# Fitting a nanobody to a bacterial XRE family regulator

How do you cover an oily patch without stranding the polar groups around it? This site on a bacterial XRE family transcriptional regulator mixes methionines and phenylalanines with charged side chains and exposed backbone. Burying the former is generally favorable, while burying the latter costs energy unless the binder replaces the water they lose.

Target: MIRIPSNRTPPHPGEMLLEEFLIPMNLTQRDLADAIHVPYQHINGIVNGRCNITPSTALRLPKFFGMSADFWMNVQVRWDSFYEILDKN

Starting nanobody: QVQLVESGGGLVQAGGSLRLSCAASGSTSEFFVSGWYRQAPGKQRELVAAITREGYTNYADSVKGRFTISRDNAKNTVYLQMNSLKPGDTAVYYCNLRGHEGGEIYRYWGQGTQVTVSS

Here is the predicted structure of the unmutated complex.
Amino acid sequence: MIRIPSNRTPPHPGEMLLEEFLIPMNLTQRDLADAIHVPYQHINGIVNGRCNITPSTALRLPKFFGMSADFWMNVQVRWDSFYEILDKN
Amino acid sequence: QVQLVESGGGLVQAGGSLRLSCAASGSTSEFFVSGWYRQAPGKQRELVAAITREGYTNYADSVKGRFTISRDNAKNTVYLQMNSLKPGDTAVYYCNLRGHEGGEIYRYWGQGTQVTVSS
Repeated sequence: MIRIPSNRTPPHPGEMLLEEFLIPMNLTQRDLADAIHVPYQHINGIVNGRCNITPSTALRLPKFFGMSADFWMNVQVRWDSFYEILDKN
Repeated sequence: QVQLVESGGGLVQAGGSLRLSCAASGSTSEFFVSGWYRQAPGKQRELVAAITREGYTNYADSVKGRFTISRDNAKNTVYLQMNSLKPGDTAVYYCNLRGHEGGEIYRYWGQGTQVTVSS
């Protein structure tokens, strides 16, 4: 996915991580967990939408991929904001 | 807007070498993953090699030890050194860059360069 349409559900950070980072590099969740020194279950939880991406993980991912922690936190904020609006409606 | 120029393909005898280049211009967007994919006639496009901005690499099993991906950030260029080429490496090779701006992911594909390995 190149862009997130404004009239669609934003992706969970786990979907973004899987679809735009892991799959394109043919990396497993365990490969990533090992590379950034977090438990496998943490990555699996994020990818499957059970866990939010934390600031700690957001700071570790740039050391591997080279993008800013702000990117990941913005993806998380878009997800959280969408569901906050949906709950109130 | 990013423009990709692929070069370095061609015809080569088995056992030979080629070096593919993918030069990107026109944008200051960071690309966090760069890679080479290939597609042979009647086959699905497959990843050959990928490299992150920080230099971590991954390779398809079929090319490990024979191919090397690298990047030159000053030239905004990604390379694929292909050694010990086999007829099975015959395919169109595509450069792919993934970057972001303002939280949006951008995917750029090259036009493809033919690599033909004769026996």

All structures and binding outcomes here are computational estimates, and none has been measured. Numbering runs sequentially along each chain, without an antibody scheme. Each candidate carries swaps in the template, meaning the best nanobody so far, and the contact partners named are target residues.

## 1. T52L/G103A/R107K

In CDR2, T52 packs against target M25 and F65 and hydrogen-bonds to the F64 backbone. In CDR3, G103 grazes F71 and R78, and R107 forms a salt bridge with E20.

Predicted binding is essentially unchanged, so the template stays. L52 trades the hydrogen bond for packing on F64, A103 reaches N74 and V75, and K107 keeps the bridge. Gains and losses may cancel.

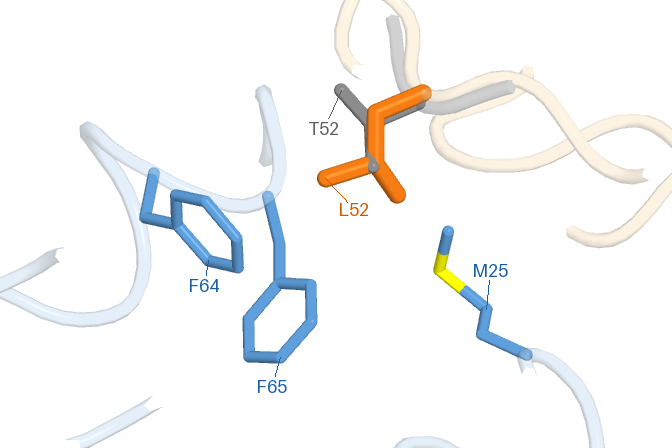
T52L beside target M25, F64 and F65, with the old side chain gray, the new one orange and target residues blue. Here and below, any dashes link polar atoms that lie close in one sampled model; the text follows the consensus of the predictions, so the two can differ.

## 2. F32S/Y56I/Y106E

F32 in CDR1 rests on target F21, F65 and M67. Y56 in CDR2 lies against F64, and Y106 in CDR3 brushes I2.

The calculation has no real preference, and the template is kept. S32 retains only M67, I56 touches M25 and F64, and E106 finds no steady partner. Nanobody V33 picks up F21, perhaps compensating for the missing ring.

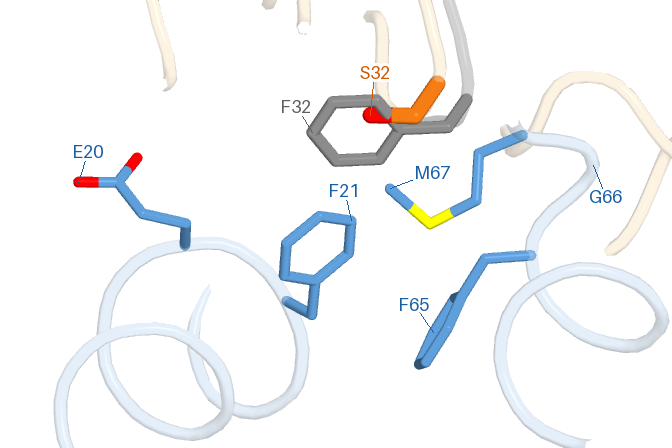
F32S with target F21, F65 and M67.

## 3. G102N/G103P/R107K

Both CDR3 glycines lightly touch target R78, G103 also skims F71, and R107 pairs with E20.

This candidate is predicted to bind more weakly. It has no reliable pose to inspect. Since K107 is tolerated in candidate 1, I suspect the loop needs backbone angles that glycine allows and proline, especially, restricts.

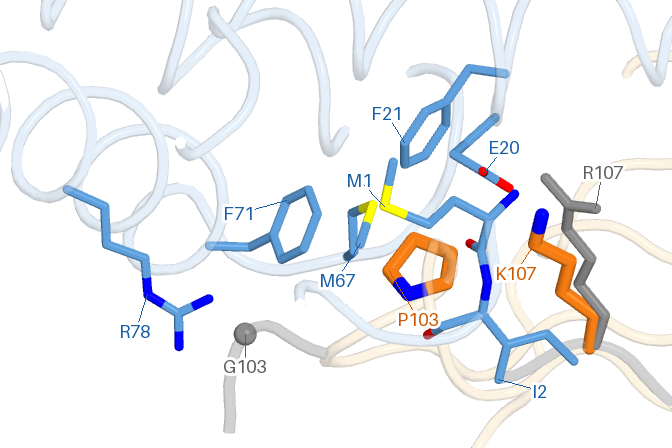
G103P/R107K overlaid on the template's pose, near target E20, F71 and R78.

## 4. R53E/G103A

R53 in CDR2 packs on target G66, while G103 makes only glancing contact with F71 and R78.

The pair is strongly favored by the calculation and becomes the template. E53 stays on G66 and adds a hydrogen bond to the M67 backbone, and the A103 methyl sits against V75 and R78. G103A also appears in the neutral candidate 1, so E53 may matter more, but neither swap is tested alone.

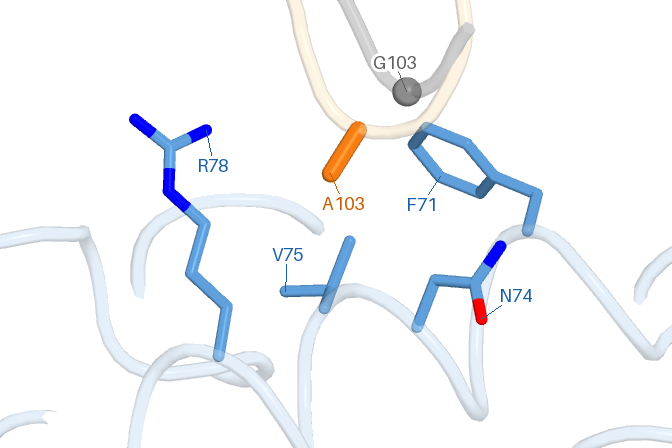
G103A among target F71, N74, V75 and R78.

## 5. F32Y/H100Y/I105V

F32 now touches target E20, F21 and M67. In CDR3, H100 lies on M67 and F71, and I105 on M16, E20 and F71.

These swaps are predicted to strengthen binding, and all are carried forward. Y32 hydrogen-bonds to the E20 backbone, Y100 bonds to both backbone and side chain of S68, and V105 keeps its predecessor's partners. Tyrosine plausibly suits both spots because its ring covers nonpolar surface while its hydroxyl can satisfy polar neighbors. Nanobody E53 now pairs backbone to backbone with F65, although its bond to M67 and the T52 bond to F64 disappear.

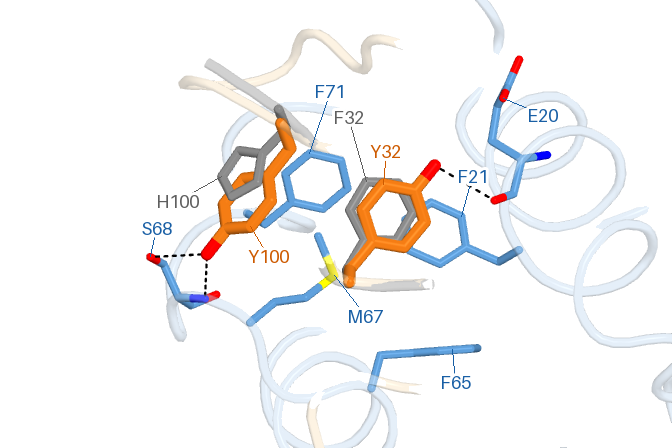
F32Y/H100Y with target E20, F21, M67, S68 and F71.

## 6. Y32M/A50M/Y108L

Y32 bonds to the target E20 backbone and covers F21 and M67. A50 in CDR2 touches M25, and Y108 in CDR3 skims I2.

Much weaker binding is predicted. The pose shifts, M32 leaves E20 and F21 for G66 and M67, and L108 has no lasting contact. M50 still meets M25, but its bulk may displace CDR2, where E53 loses F65 and G66.

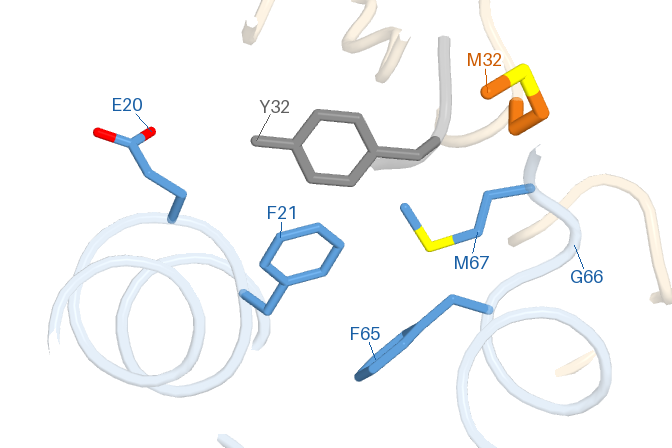
Y32M near target E20, F21, G66 and M67.

## 7. T52L/Y100H/E104D

T52 packs on target M25 and F65. Y100 covers M67 and F71 and bonds to S68, while E104 in CDR3 touches P5 and bridges to R78.

The calculation strongly disfavors this set and yields no trustworthy pose. Histidine may be too short to reproduce the S68 bonds, though the other swaps could contribute.

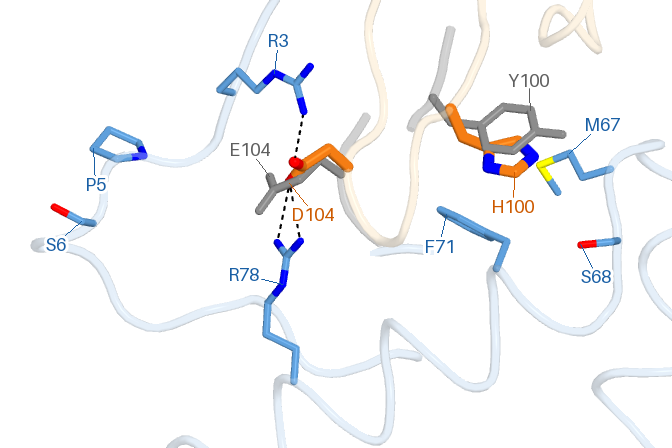
Y100H/E104D with target P5, M67, S68, F71 and R78.

## 8. T52F/E53T/Y106I

T52 sits on target M25 and F65, E53 holds the F65 backbone and touches G66, and Y106 grazes R3 and I4.

This combination is predicted to weaken binding sharply. F52 keeps the same partners, but T53 hardly reaches the target and I106 makes no steady contact. Nanobody A50 also loses M25, and Y100 a bond to S68. The bulky phenyl ring may be prying CDR2 away.

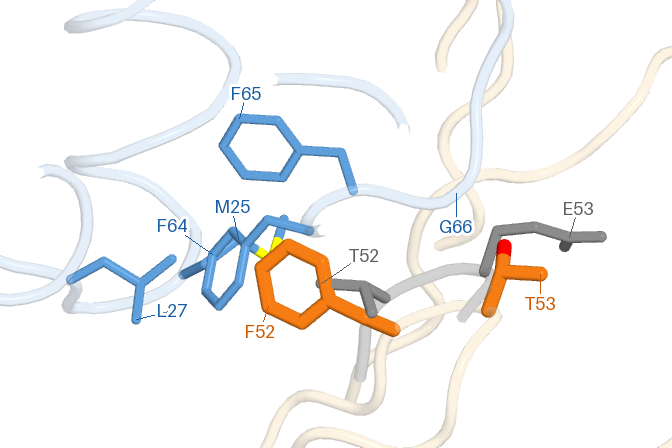
T52F/E53T beside target M25, F65 and G66.

## 9. A50H/R98K/E104R

A50 touches target M25. R98 in CDR3 bridges to E20 and packs on P24, and E104 pairs with R78.

The candidate is predicted to bind far more weakly, with no dependable pose. Placing arginine opposite R78 would turn attraction into repulsion, a reasonable suspect alongside crowding at position 50 and the shorter reach of K98.

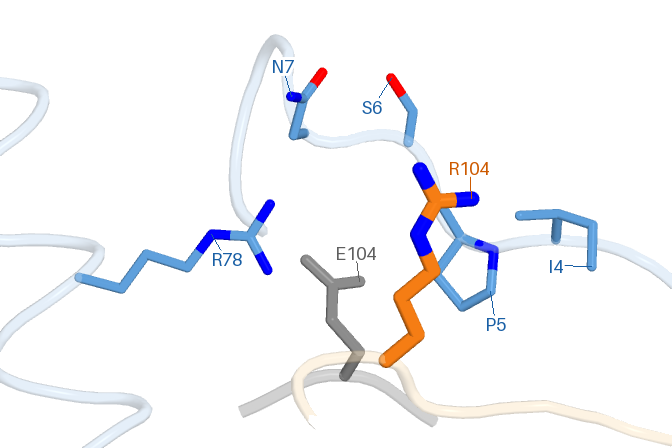
E104R overlaid on the template's pose, near target P5 and R78.

## 10. Y32G/E54R/Y56S

Y32 engages target E20, F21 and M67. In CDR2, E54 rests on G66 and Y56 on F64.

The calculation disfavors these swaps. G32 and S56 scarcely touch the target, and nanobody Y100 loses its S68 bonds. R54 finds the P62 backbone, which apparently cannot make up for removing both rings.

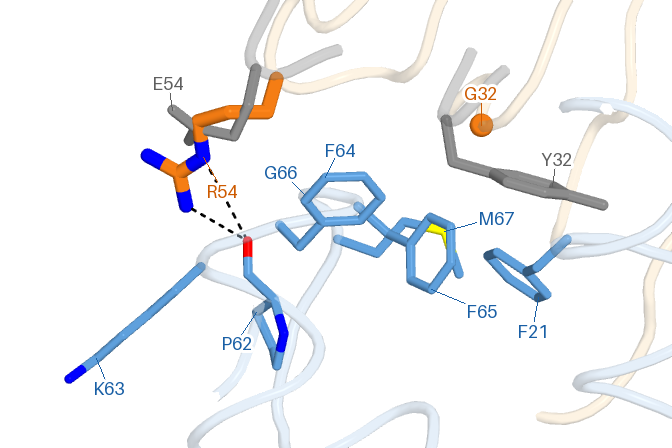
E54R/Y32G with target F21, P62, G66 and M67.

## 11. T57A/R98L/R107K

T57 in CDR2 brushes target M25. R98 and R107 both bridge to E20, with R98 also lying on P24.

Predicted binding is much weaker. A57 has no stable contact, K107 preserves its bridge, and L98 keeps only P24. The likeliest cost is the lost charge at 98, since leucine can mimic arginine's nonpolar stem but cannot pair with a carboxylate.

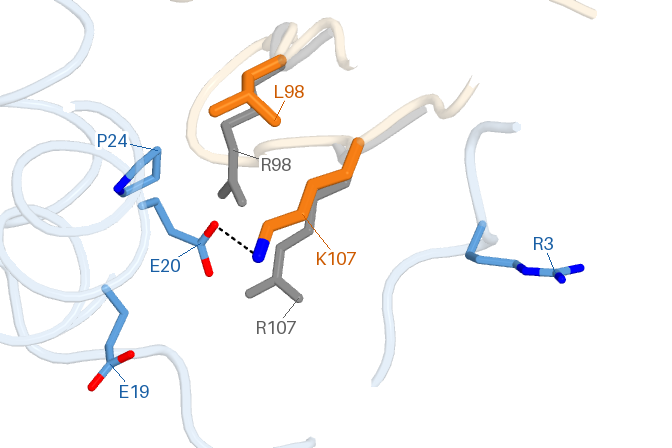
R107K/R98L beside target E20 and P24.

## 12. Y100R/E104D/V105A

In CDR3, Y100 engages target M67, S68 and F71, E104 meets P5 and R78, and V105 covers M16, E20 and F71.

The calculation comes down heavily against this candidate. In a shifted pose, R100 moves to P11 and M16 and bridges to E20, while nanobody R98 loses its own bridge there. D104 and A105 barely make contact. The added salt bridge seems to come at the expense of the existing arrangement.

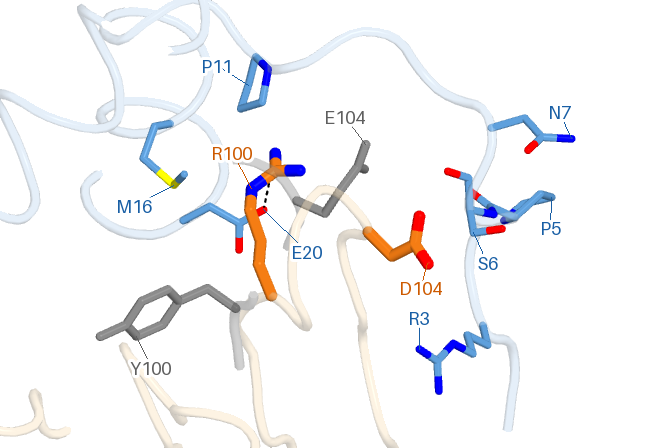
Y100R/E104D with the old binder overlaid on the new pose, near target P11, M16 and E20.

## 13. I51V/E54S/Y100R

I51 in CDR2 skims target M25, E54 rests on G66, and Y100 spans M67, S68 and F71.

Again, binding is predicted to weaken greatly. V51 remains peripheral, and S54 bonds to the F64 backbone. R100 packs on M67 and F71 but loses S68, suggesting that covering this patch is not enough without tyrosine's hydrogen bonds.

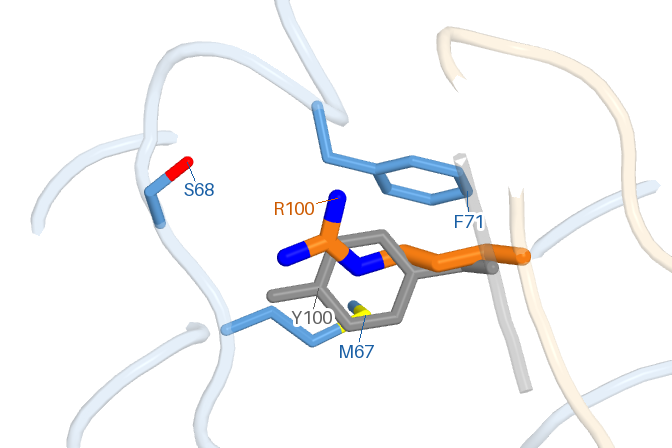
Y100R against target M67, S68 and F71.

## 14. E54D/Y56G/R98Y

E54 touches target G66, Y56 lies on F64, and R98 contacts E20 and P24.

This set is strongly disfavored by the calculation. No credible pose emerges, so I can only infer that giving up both a charge pair and the ring against F64 is costly.

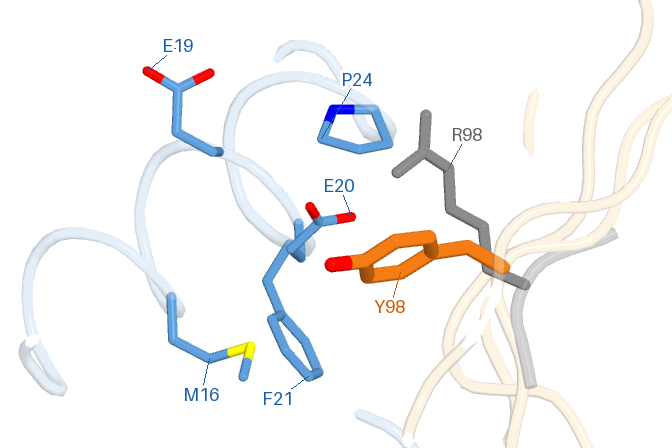
R98Y overlaid on the template's pose, near target E20 and P24.

## 15. Y32I/R98I/G102D

Y32 bonds to the target E20 backbone and covers F21 and M67, R98 pairs with the E20 side chain, and G102 grazes F71 and N74.

Far weaker binding is predicted, and the pose is uncertain. Isoleucine's side chain can supply neither polar interaction with E20, which may explain the drop.

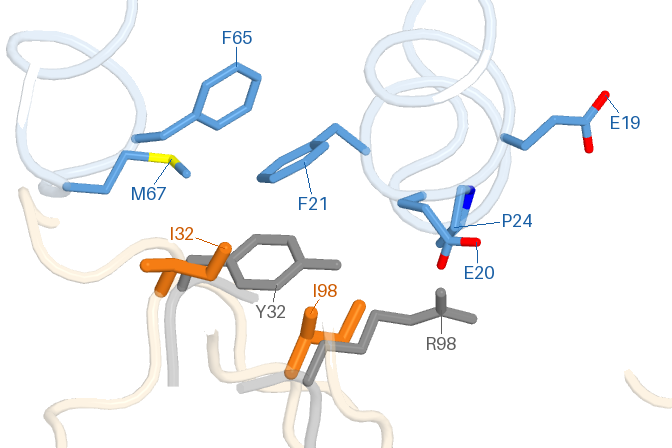
Y32I/R98I around target E20, F21, P24 and M67.

## 16. V33I/E54T/E104D

V33 in CDR1 packs on target M25 and F65, E54 touches G66, and E104 meets P5 and R78.

This candidate is predicted to bind more tightly and becomes the template. I33 extends to F21 and P24, T54 bonds to the F64 backbone, and D104 keeps the R78 bridge. Fuller packing at 33 is a plausible cause, though it is not isolated. D104 also occurs in disfavored candidates 7 and 12, and S54 makes the same bond as T54 in candidate 13, but all of those lack Y100.

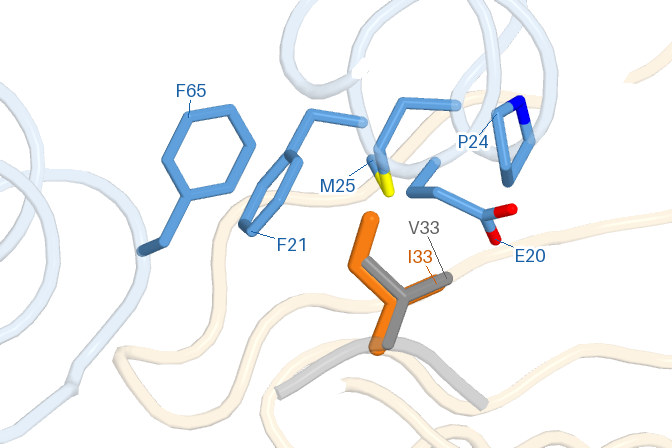
V33I among target F21, P24, M25 and F65.

## What the predictions favor

Candidate 16 is the best overall. It carries F32Y/V33I/R53E/E54T/H100Y/G103A/E104D/I105V, has a confidently modelled interface, and is predicted to bind much more tightly than the starting nanobody.

Its sequence: QVQLVESGGGLVQAGGSLRLSCAASGSTSEFYISGWYRQAPGKQRELVAAITETGYTNYADSVKGRFTISRDNAKNTVYLQMNSLKPGDTAVYYCNLRGYEGADVYRYWGQGTQVTVSS

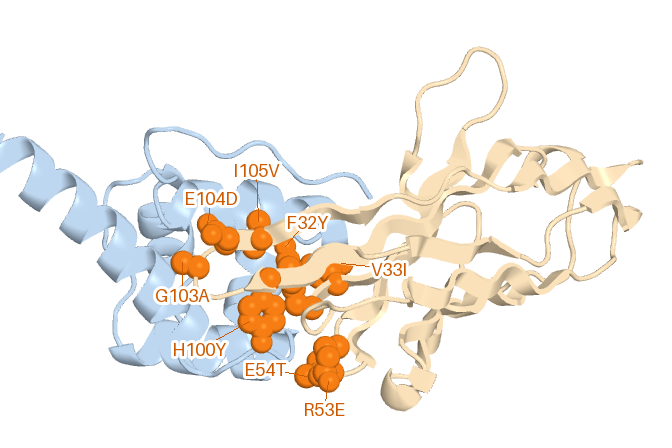
The final complex, with the target pale blue, the nanobody pale orange and side chains that differ from the start as orange spheres.

Since swaps come in groups, preferences at single positions are inferences. Over the target's nonpolar patch of F21, M25, F64, F65, M67 and F71, the predictions favor isoleucine at nanobody 33, compact residues at 50 and 52, and aliphatic packing at 105, with Y56 retained against F64. Tyrosines at 32 and 100 combine packing with hydrogen bonds to target E20 and S68, while E53, T54 and N58 satisfy exposed target backbone.

For the charges, they favor arginine at nanobody 98 and a positive residue at 107 facing target E20, and an acid at 104 facing target R78, with alanine beside it at 103. Avoid replacing R98, Y100 or the acquired Y32, enlarging A50, putting a ring at 52, reversing the charge at 104, or placing proline at 103. Every candidate that does so is disfavored by the calculation.